Interviewer: The target is a DUF1811 family protein from Virgibacillus: MAHPYKRYSIEQLQAEEELLREKLQKAEALGQRNYIAVHRRKIEIVRSYMLDASAFRPGDMRELKEDHEHYFKIDEVSGVVAWGHRIHKGNHETSGEREAVLLDLLGEKSK

The starting nanobody, numbered sequentially along its chain, is: EVQLVESGGGLVQAGGSLRLSCVASGIELRVGPTAWYRQPPGNERDWVATILGTRTKYADSVKGRFTVSRDNAKNTLYLQMNSLEPEDTATYYCWDHYERIWGQGTLVTVSS

Co-folded model of the target and the binder:
Amino acid sequence: MAHPYKRYSIEQLQAEEELLREKLQKAEALGQRNYIAVHRRKIEIVRSYMLDASAFRPGDMRELKEDHEHYFKIDEVSGVVAWGHRIHKGNHETSGEREAVLLDLLGEKSK
Amino acid sequence: EVQLVESGGGLVQAGGSLRLSCVASGIELRVGPTAWYRQPPGNERDWVATILGTRTKYADSVKGRFTVSRDNAKNTLYLQMNSLEPEDTATYYCWDHYERIWGQGTLVTVSS
Repeated sequence: MAHPYKRYSIEQLQAEEELLREKLQKAEALGQRNYIAVHRRKIEIVRSYMLDASAFRPGDMRELKEDHEHYFKIDEVSGVVAWGHRIHKGNHETSGEREAVLLDLLGEKSK
Repeated sequence: EVQLVESGGGLVQAGGSLRLSCVASGIELRVGPTAWYRQPPGNERDWVATILGTRTKYADSVKGRFTVSRDNAKNTLYLQMNSLEPEDTATYYCWDHYERIWGQGTLVTVSS
């Protein structure tokens, strides 16, 4: 399945994000749950293509935008995802299995 | 808290140069696209320039005269403005697309 975002300019990616946000707003106003989920995921993907992947490095501990109880410890960056594990902030234990997270869902580096 | 603070604006004669800075706190500017916009008095906010990684892009009206750059160690976005024209008079704003946040702006006035 061809997903052309890899070849989009910054301007094309920004225009695509704004279009998807308009579609998301309409789906939310109409209560269209399936379209809400689809548009949110597409926005996350588009935004990940606009990020500088070199800013995300193996060994980084990053905040997660939708999980405030864990850091995400990166072991590999591949395309627009980071592979790694969730690390519980309170006890620093690895939580769950190795997973891939879109770069857009990662936040600030841990200090 | 995330904050963008522009500086370097002022009064300058046509043909002159000025360098604007945008210092960020609470975010890493290098991660996502960052941009300069400007709002001429009584007009809409216009795109000026964008930087992401090593890629830069400029509005046609400023190409060859303005240069956008970033110092990652200082977490600061710059706009070097040369050969200024009265039409460049505007409040200049820094925009970070990752956090979708604006700075408060810095006024540039170019007199003839």

Designer: Every structure and binding outcome here is a prediction, with no measurement behind it.

Interviewer: The template, our best design so far, is initially the starting nanobody. Do Y98L and R100Y in its CDR3 leave binding unchanged?

Designer: No, predicted binding drops sharply. Y98 lies against the target's L51 and hydrogen-bonds to its R47 and L106, while R100 forms salt bridges with its E17 and E18. The variant has no reliable pose, so neither replacement can be singled out.

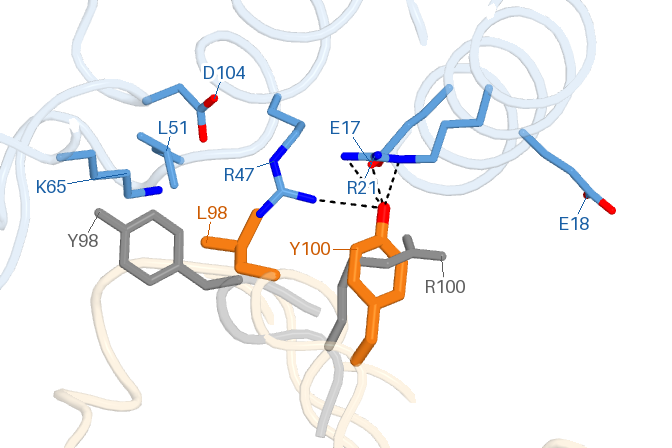
Y98L and R100Y near the target's E17, E18, R47 and L51, with old side chains gray, new ones orange and target residues blue. Dashes in these pictures mark polar contacts in a single prediction; the description keeps to bonds found in a majority of the models.

Interviewer: Does a version with E28Y and R30Q in CDR1 bind better than the template?

Designer: No, it is predicted to be far poorer. E28 pairs with the target's R62, and R30 touches its S54 and A55. Tyrosine cannot supply that salt bridge, which may matter, but the new complex is too uncertain to interpret.

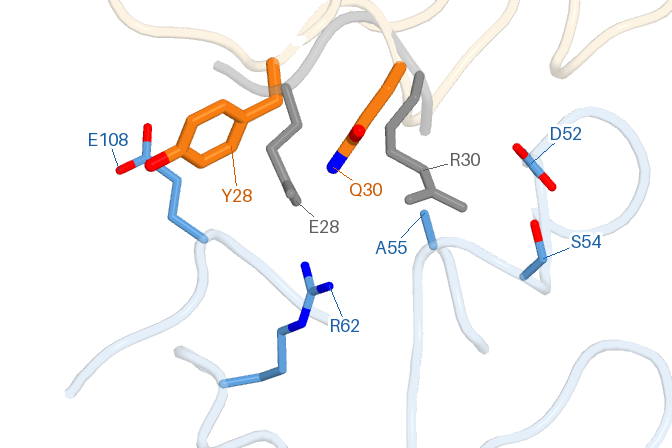
E28Y and R30Q near the target's S54, A55 and R62.

Interviewer: True or false: V31T in CDR1 with R55Y in CDR2 changes binding very little.

Designer: False; computed binding deteriorates badly. V31 rests on the target's F56 and shares a backbone hydrogen bond with its D52, while R55 leans on its I10. Threonine brings a hydroxyl to a nonpolar contact, a possible cost, though no dependable pose confirms it.

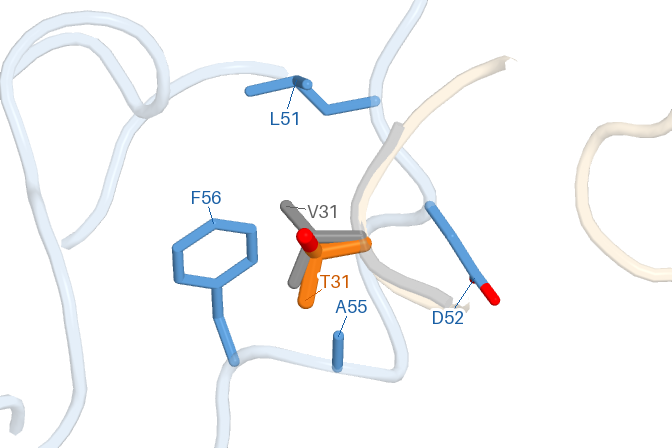
V31T, laid onto the template's pose, near the target's D52 and F56.

Interviewer: In the model, do P33L in CDR1 and E99R in CDR3 tighten or loosen the complex?

Designer: They tighten it in the model, giving a new template. P33 touches the target's I10 and M50; L33 touches Q14 and M50 and adds a backbone hydrogen bond to M50, plausibly using the amide hydrogen that proline lacks. E99 has no steady partner, whereas R99 pairs with the target's E108. Either could explain the gain.

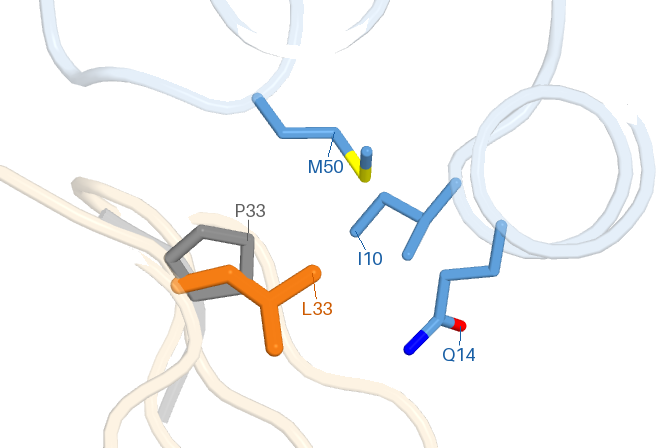
P33L near the target's I10, Q14 and M50.

Interviewer: Claim: with T34M in CDR1 and Y98R, the variant and template bind about equally. True or false?

Designer: False; the variant is predicted to bind better and becomes the template. R98 keeps tyrosine's contacts with the target's R47, L51 and L106, gives up K65, and adds bonds to G107 and E108. That last, a salt bridge, may outweigh the nearby positive charge of the target's R62. Position 34 has no steady contact before or after, but could contribute indirectly.

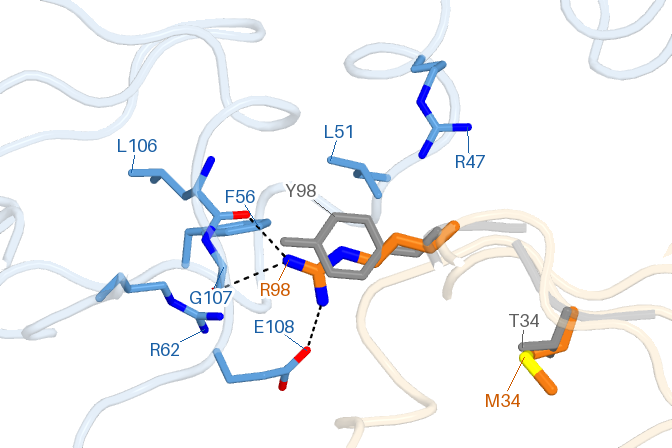
Y98R and T34M, with the target's L51, R62, L106 and E108.

Interviewer: Do G32S in CDR1 and L52A in CDR2 leave binding unchanged?

Designer: No, modelled binding falls steeply. L52 spans the target's I10, M50, L51 and D52, but alanine reaches only I10, probably leaving a largely hydrophobic patch uncovered. S32 also loses glycine's faint contact with M50 and L51.

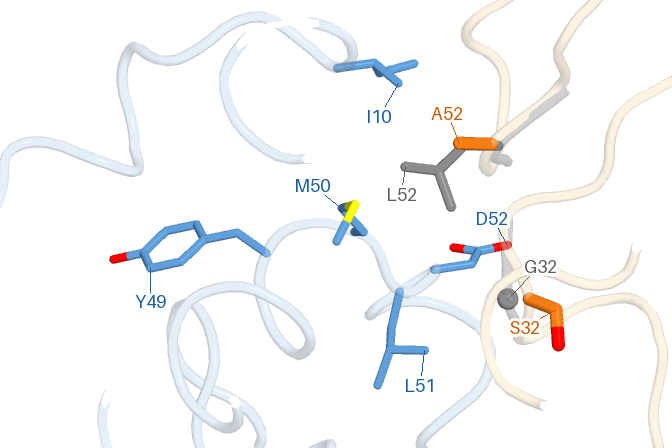
L52A and G32S near the target's I10, M50 and L51.

Interviewer: Is the version with L33F, L52Y and, in CDR2, G53S a better binder?

Designer: No, it is predicted to be poorer. F33 adds the target's I10 and Q14 to its M50 contact, but Y52 loses L51 and D52. Position 53 only grazes D52 either way. Shape seems to matter more than bulk here.

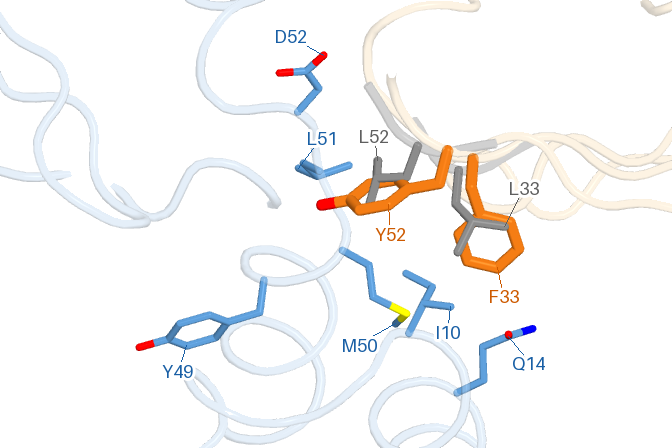
L33F and L52Y near the target's I10, Q14, M50 and L51.

Interviewer: True or false: R30L, R100D and, in CDR2, K57R change binding very little.

Designer: False; predicted binding improves, and all three enter the template. R57 keeps lysine's salt bridge to the target's E11. L30 gives up a bridge to its D52, and D100 abandons those to its E17 and E18, making no steady contact. Removing R100 may relieve repulsion from the target's R21 and R47. Elsewhere, the binder's I27, E28 and V31 gain contacts with E108, K109 and A55, respectively. The credit cannot be divided.

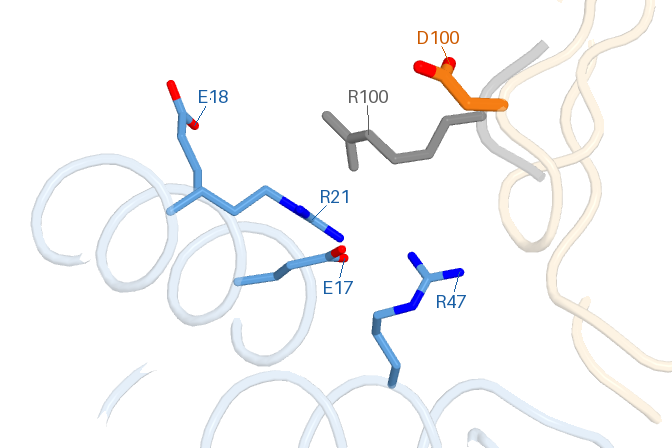
R100D near the target's E17, E18, R21 and R47.

Interviewer: Do the reversions L33P, R57K and R98Y tighten or loosen the modelled complex?

Designer: They loosen it greatly in the model. K57 still pairs with the target's E11, but P33 loses the backbone bond to its M50. Y98 hydrogen-bonds to its K65 and D104 in place of L106 and E108. Two features of earlier gains disappear together, which probably explains the drop.

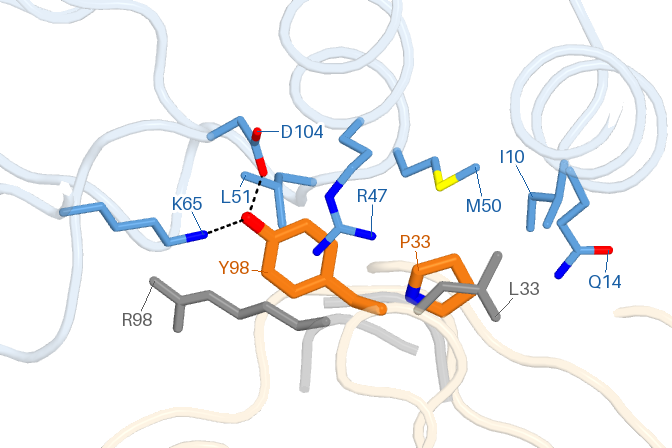
L33P and R98Y near the target's M50, K65 and D104.

Interviewer: Claim: the variant with R98Y and D100R binds about as well as the template. True or false?

Designer: False; its predicted binding is far worse. R100 recovers its bridges to the target's E17 and E18, along with its closeness to the positive R21, while Y98 again lacks the E108 bridge. Salt bridges are apparently not interchangeable.

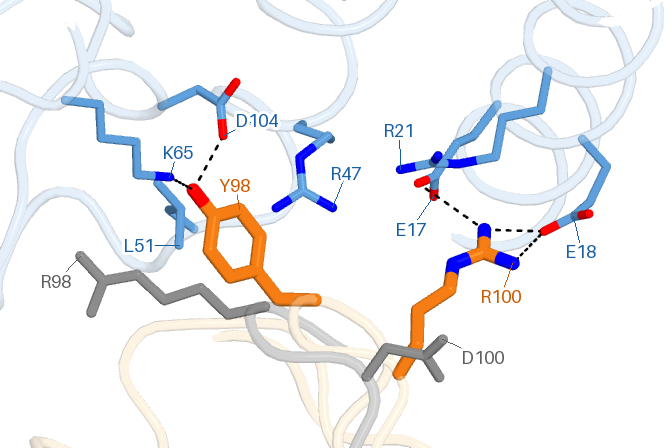
R98Y and D100R near the target's E17, E18, R21 and K65.

Interviewer: Do W95Y and R98A, both in CDR3, leave binding unchanged?

Designer: No, predicted binding goes down. A98 keeps only the backbone bond to the target's R47, losing L51, L106 and E108, which suggests arginine's side chain is useful. Y95 loses tryptophan's marginal contact with the target's Q14.

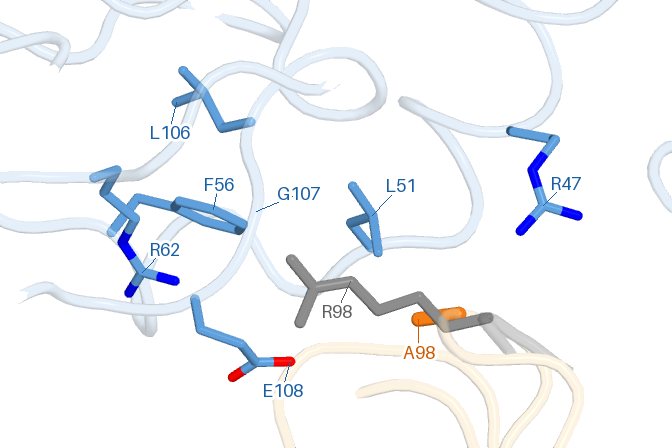
R98A near the target's R47, L51, L106 and E108.

Interviewer: Does the version with R57S and R99K outperform the template?

Designer: No, it is computed to bind worse. S57 offers the target's E11 a hydrogen bond instead of a salt bridge. K99 stays positive but scarcely reaches its E108, so arginine's longer, broader side chain may matter beyond its charge.

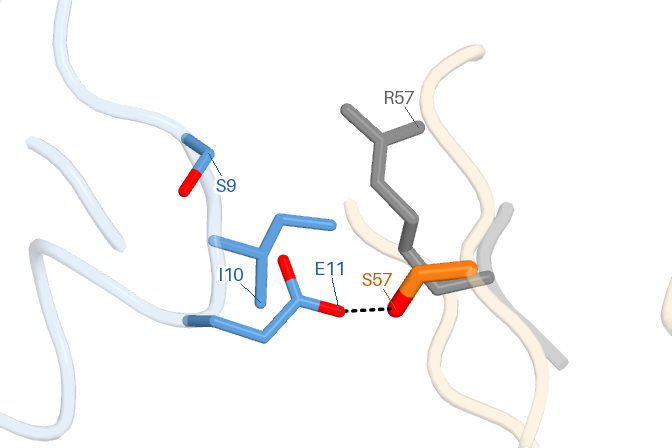
R57S near the target's S9, I10 and E11.

Interviewer: True or false: G32A, L33S and R98V together change binding very little.

Designer: False; predicted binding deteriorates severely, and the binder cannot be placed with confidence. Serine lacks leucine's nonpolar reach toward the target's Q14, valine cannot pair with its E108, and alanine may constrain the loop. Any of these could contribute.

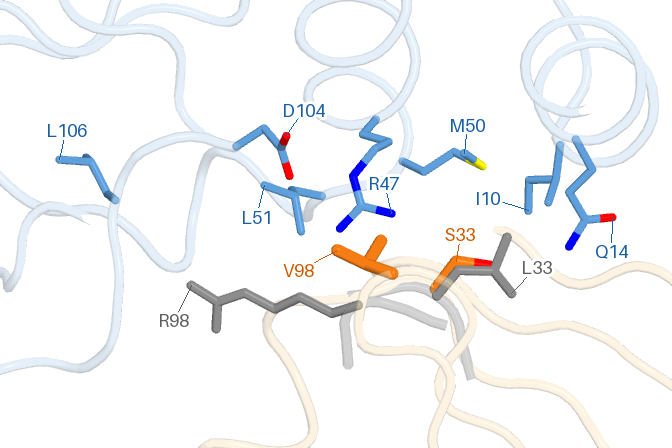
L33S and R98V near the target's Q14, M50 and L51.

Interviewer: Do L33T and R98Q tighten or loosen the complex?

Designer: They loosen the computed complex considerably. T33 keeps the backbone bond to the target's M50 and adds another hydrogen bond there, but loses Q14. Q98 retains R47 and L51 while losing L106 and E108. Hydrogen bonds to M50 alone seem insufficient.

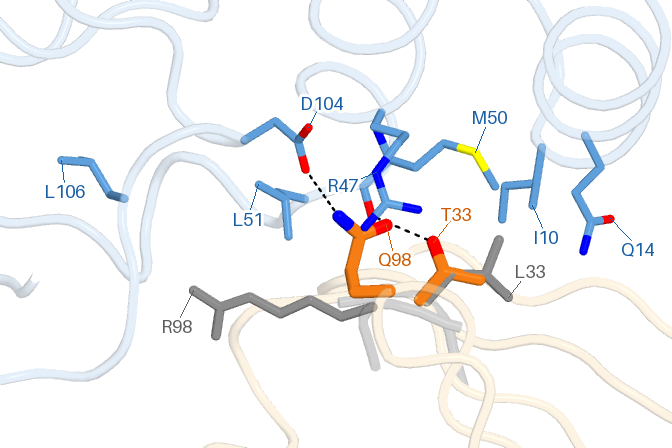
L33T and R98Q near the target's Q14, R47, M50 and L51.

Interviewer: Claim: with I27N in CDR1 and R55Y, binding stays about equal. True or false?

Designer: False; predicted binding is much worse, with no trustworthy pose. In the template, I27 rests against the target's E108, and R55 touches its I10 and hydrogen-bonds to its Y8 backbone. Both variants containing Y55 fare badly, casting suspicion on it, though each carries another replacement.

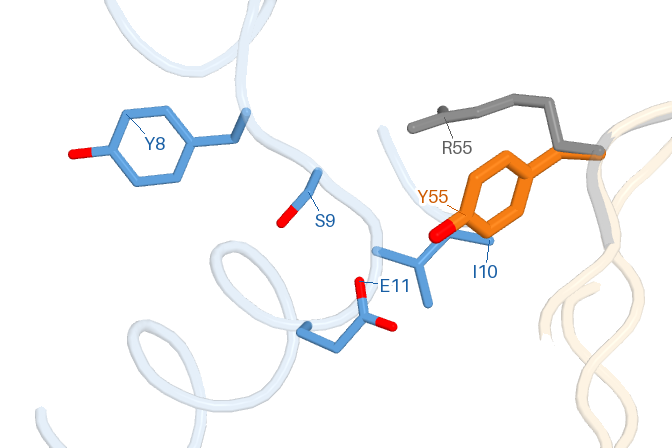
R55Y, laid onto the template's pose, near the target's Y8 and I10.

Interviewer: Do I27L, L30V and R98T leave binding unchanged?

Designer: No, modelled binding drops a long way. L27 and V30 make no steady contact, and T98 holds only the target's R47 and L51. The binder's E28 also loses its bonds to R62 and E108, so the damage may reflect a wider loosening around E108.

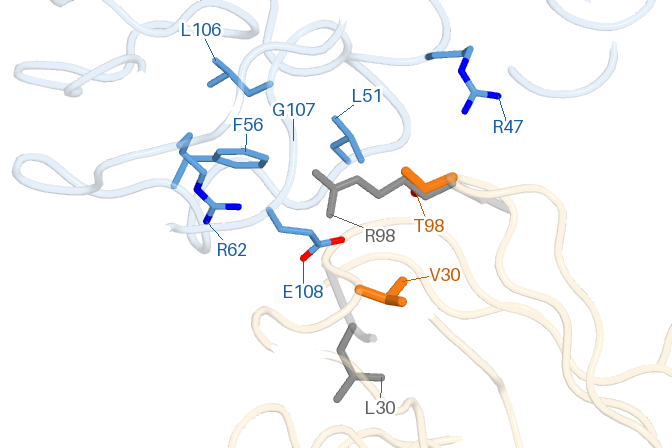
R98T and L30V, with the target's R47, L51, R62 and E108.

Interviewer: Is the version with E28D, V31Y and R98S a better binder?

Designer: No, it is predicted to be much poorer. Aspartate may be too short for E28's bridges to the target's R62 and K109, tyrosine may crowd its A55 and F56, and serine lacks the charge to pair with its E108. With the pose unresolved, these remain guesses.

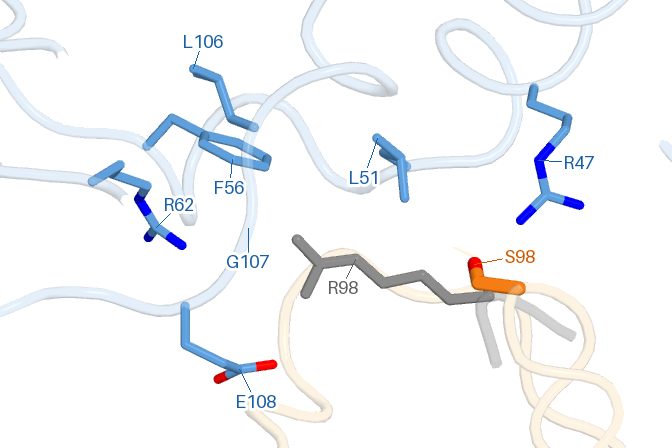
R98S, laid onto the template's pose, near the target's L51 and E108.

Interviewer: True or false: V31K with L52I changes binding very little.

Designer: False; computed binding deteriorates heavily. Lysine brings charge to valine's nonpolar seat on the target's A55 and F56. Isoleucine branches closer to the backbone than leucine and may fit I10, M50 and L51 less well. No convincing pose emerges to settle the cause.

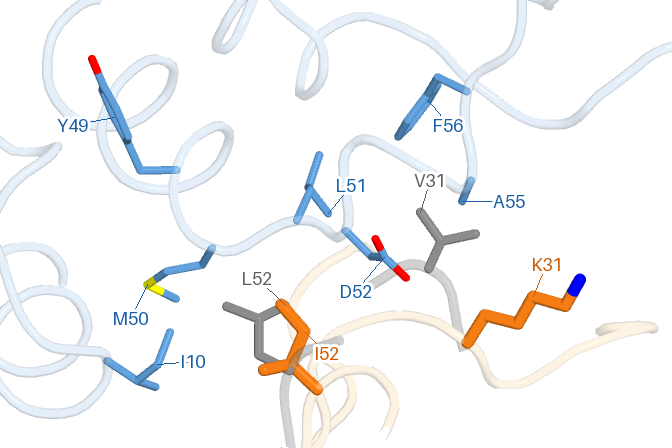
V31K and L52I near the target's I10, M50, A55 and F56.

Interviewer: Which design comes out best overall?

Designer: The template carrying R30L, P33L, T34M, K57R, Y98R, E99R and R100D. It is predicted to bind far better than the start, with a confidently modelled interface.

Its sequence is: EVQLVESGGGLVQAGGSLRLSCVASGIELLVGLMAWYRQPPGNERDWVATILGTRTRYADSVKGRFTVSRDNAKNTLYLQMNSLEPEDTATYYCWDHRRDIWGQGTLVTVSS

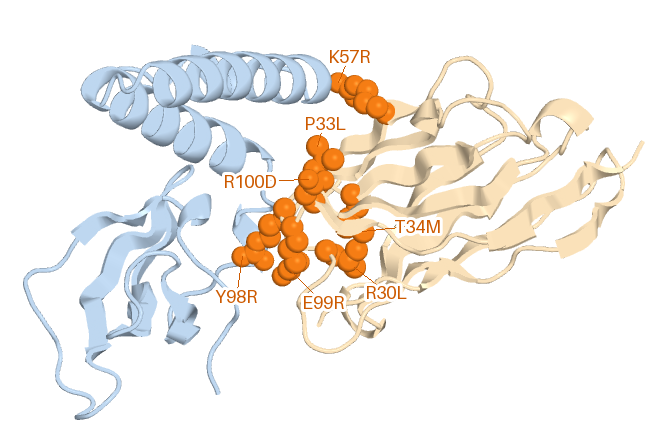
The whole final complex, with the target pale blue, the binder pale orange and side chains that differ from the start as orange spheres.

Interviewer: What does this target want from a binder?

Designer: The predictions favor nonpolar side chains of moderate size at the center: V31 against the target's A55 and F56, L52 over its I10, M50 and L51, and L33 beside its Q14. Positions 31 and 33 also supply backbone bonds to D52 and M50.

Around that center, they favor matched charges: R98 and R99 for the target's E108, R57 for its E11, and E28 for its R62 and K109. The binder's I27 and R55 add contacts, as do T50, R70 and H97, which no step varies. Its arginines at 30 and 100 appear dispensable despite their salt bridges.

The predictions discourage replacing R98, putting proline or small polar residues at 33, reshaping L52, enlarging G32, and placing polar or bulky residues at 31 or tyrosine at 55. Since every step combines replacements, each of these preferences remains an inference.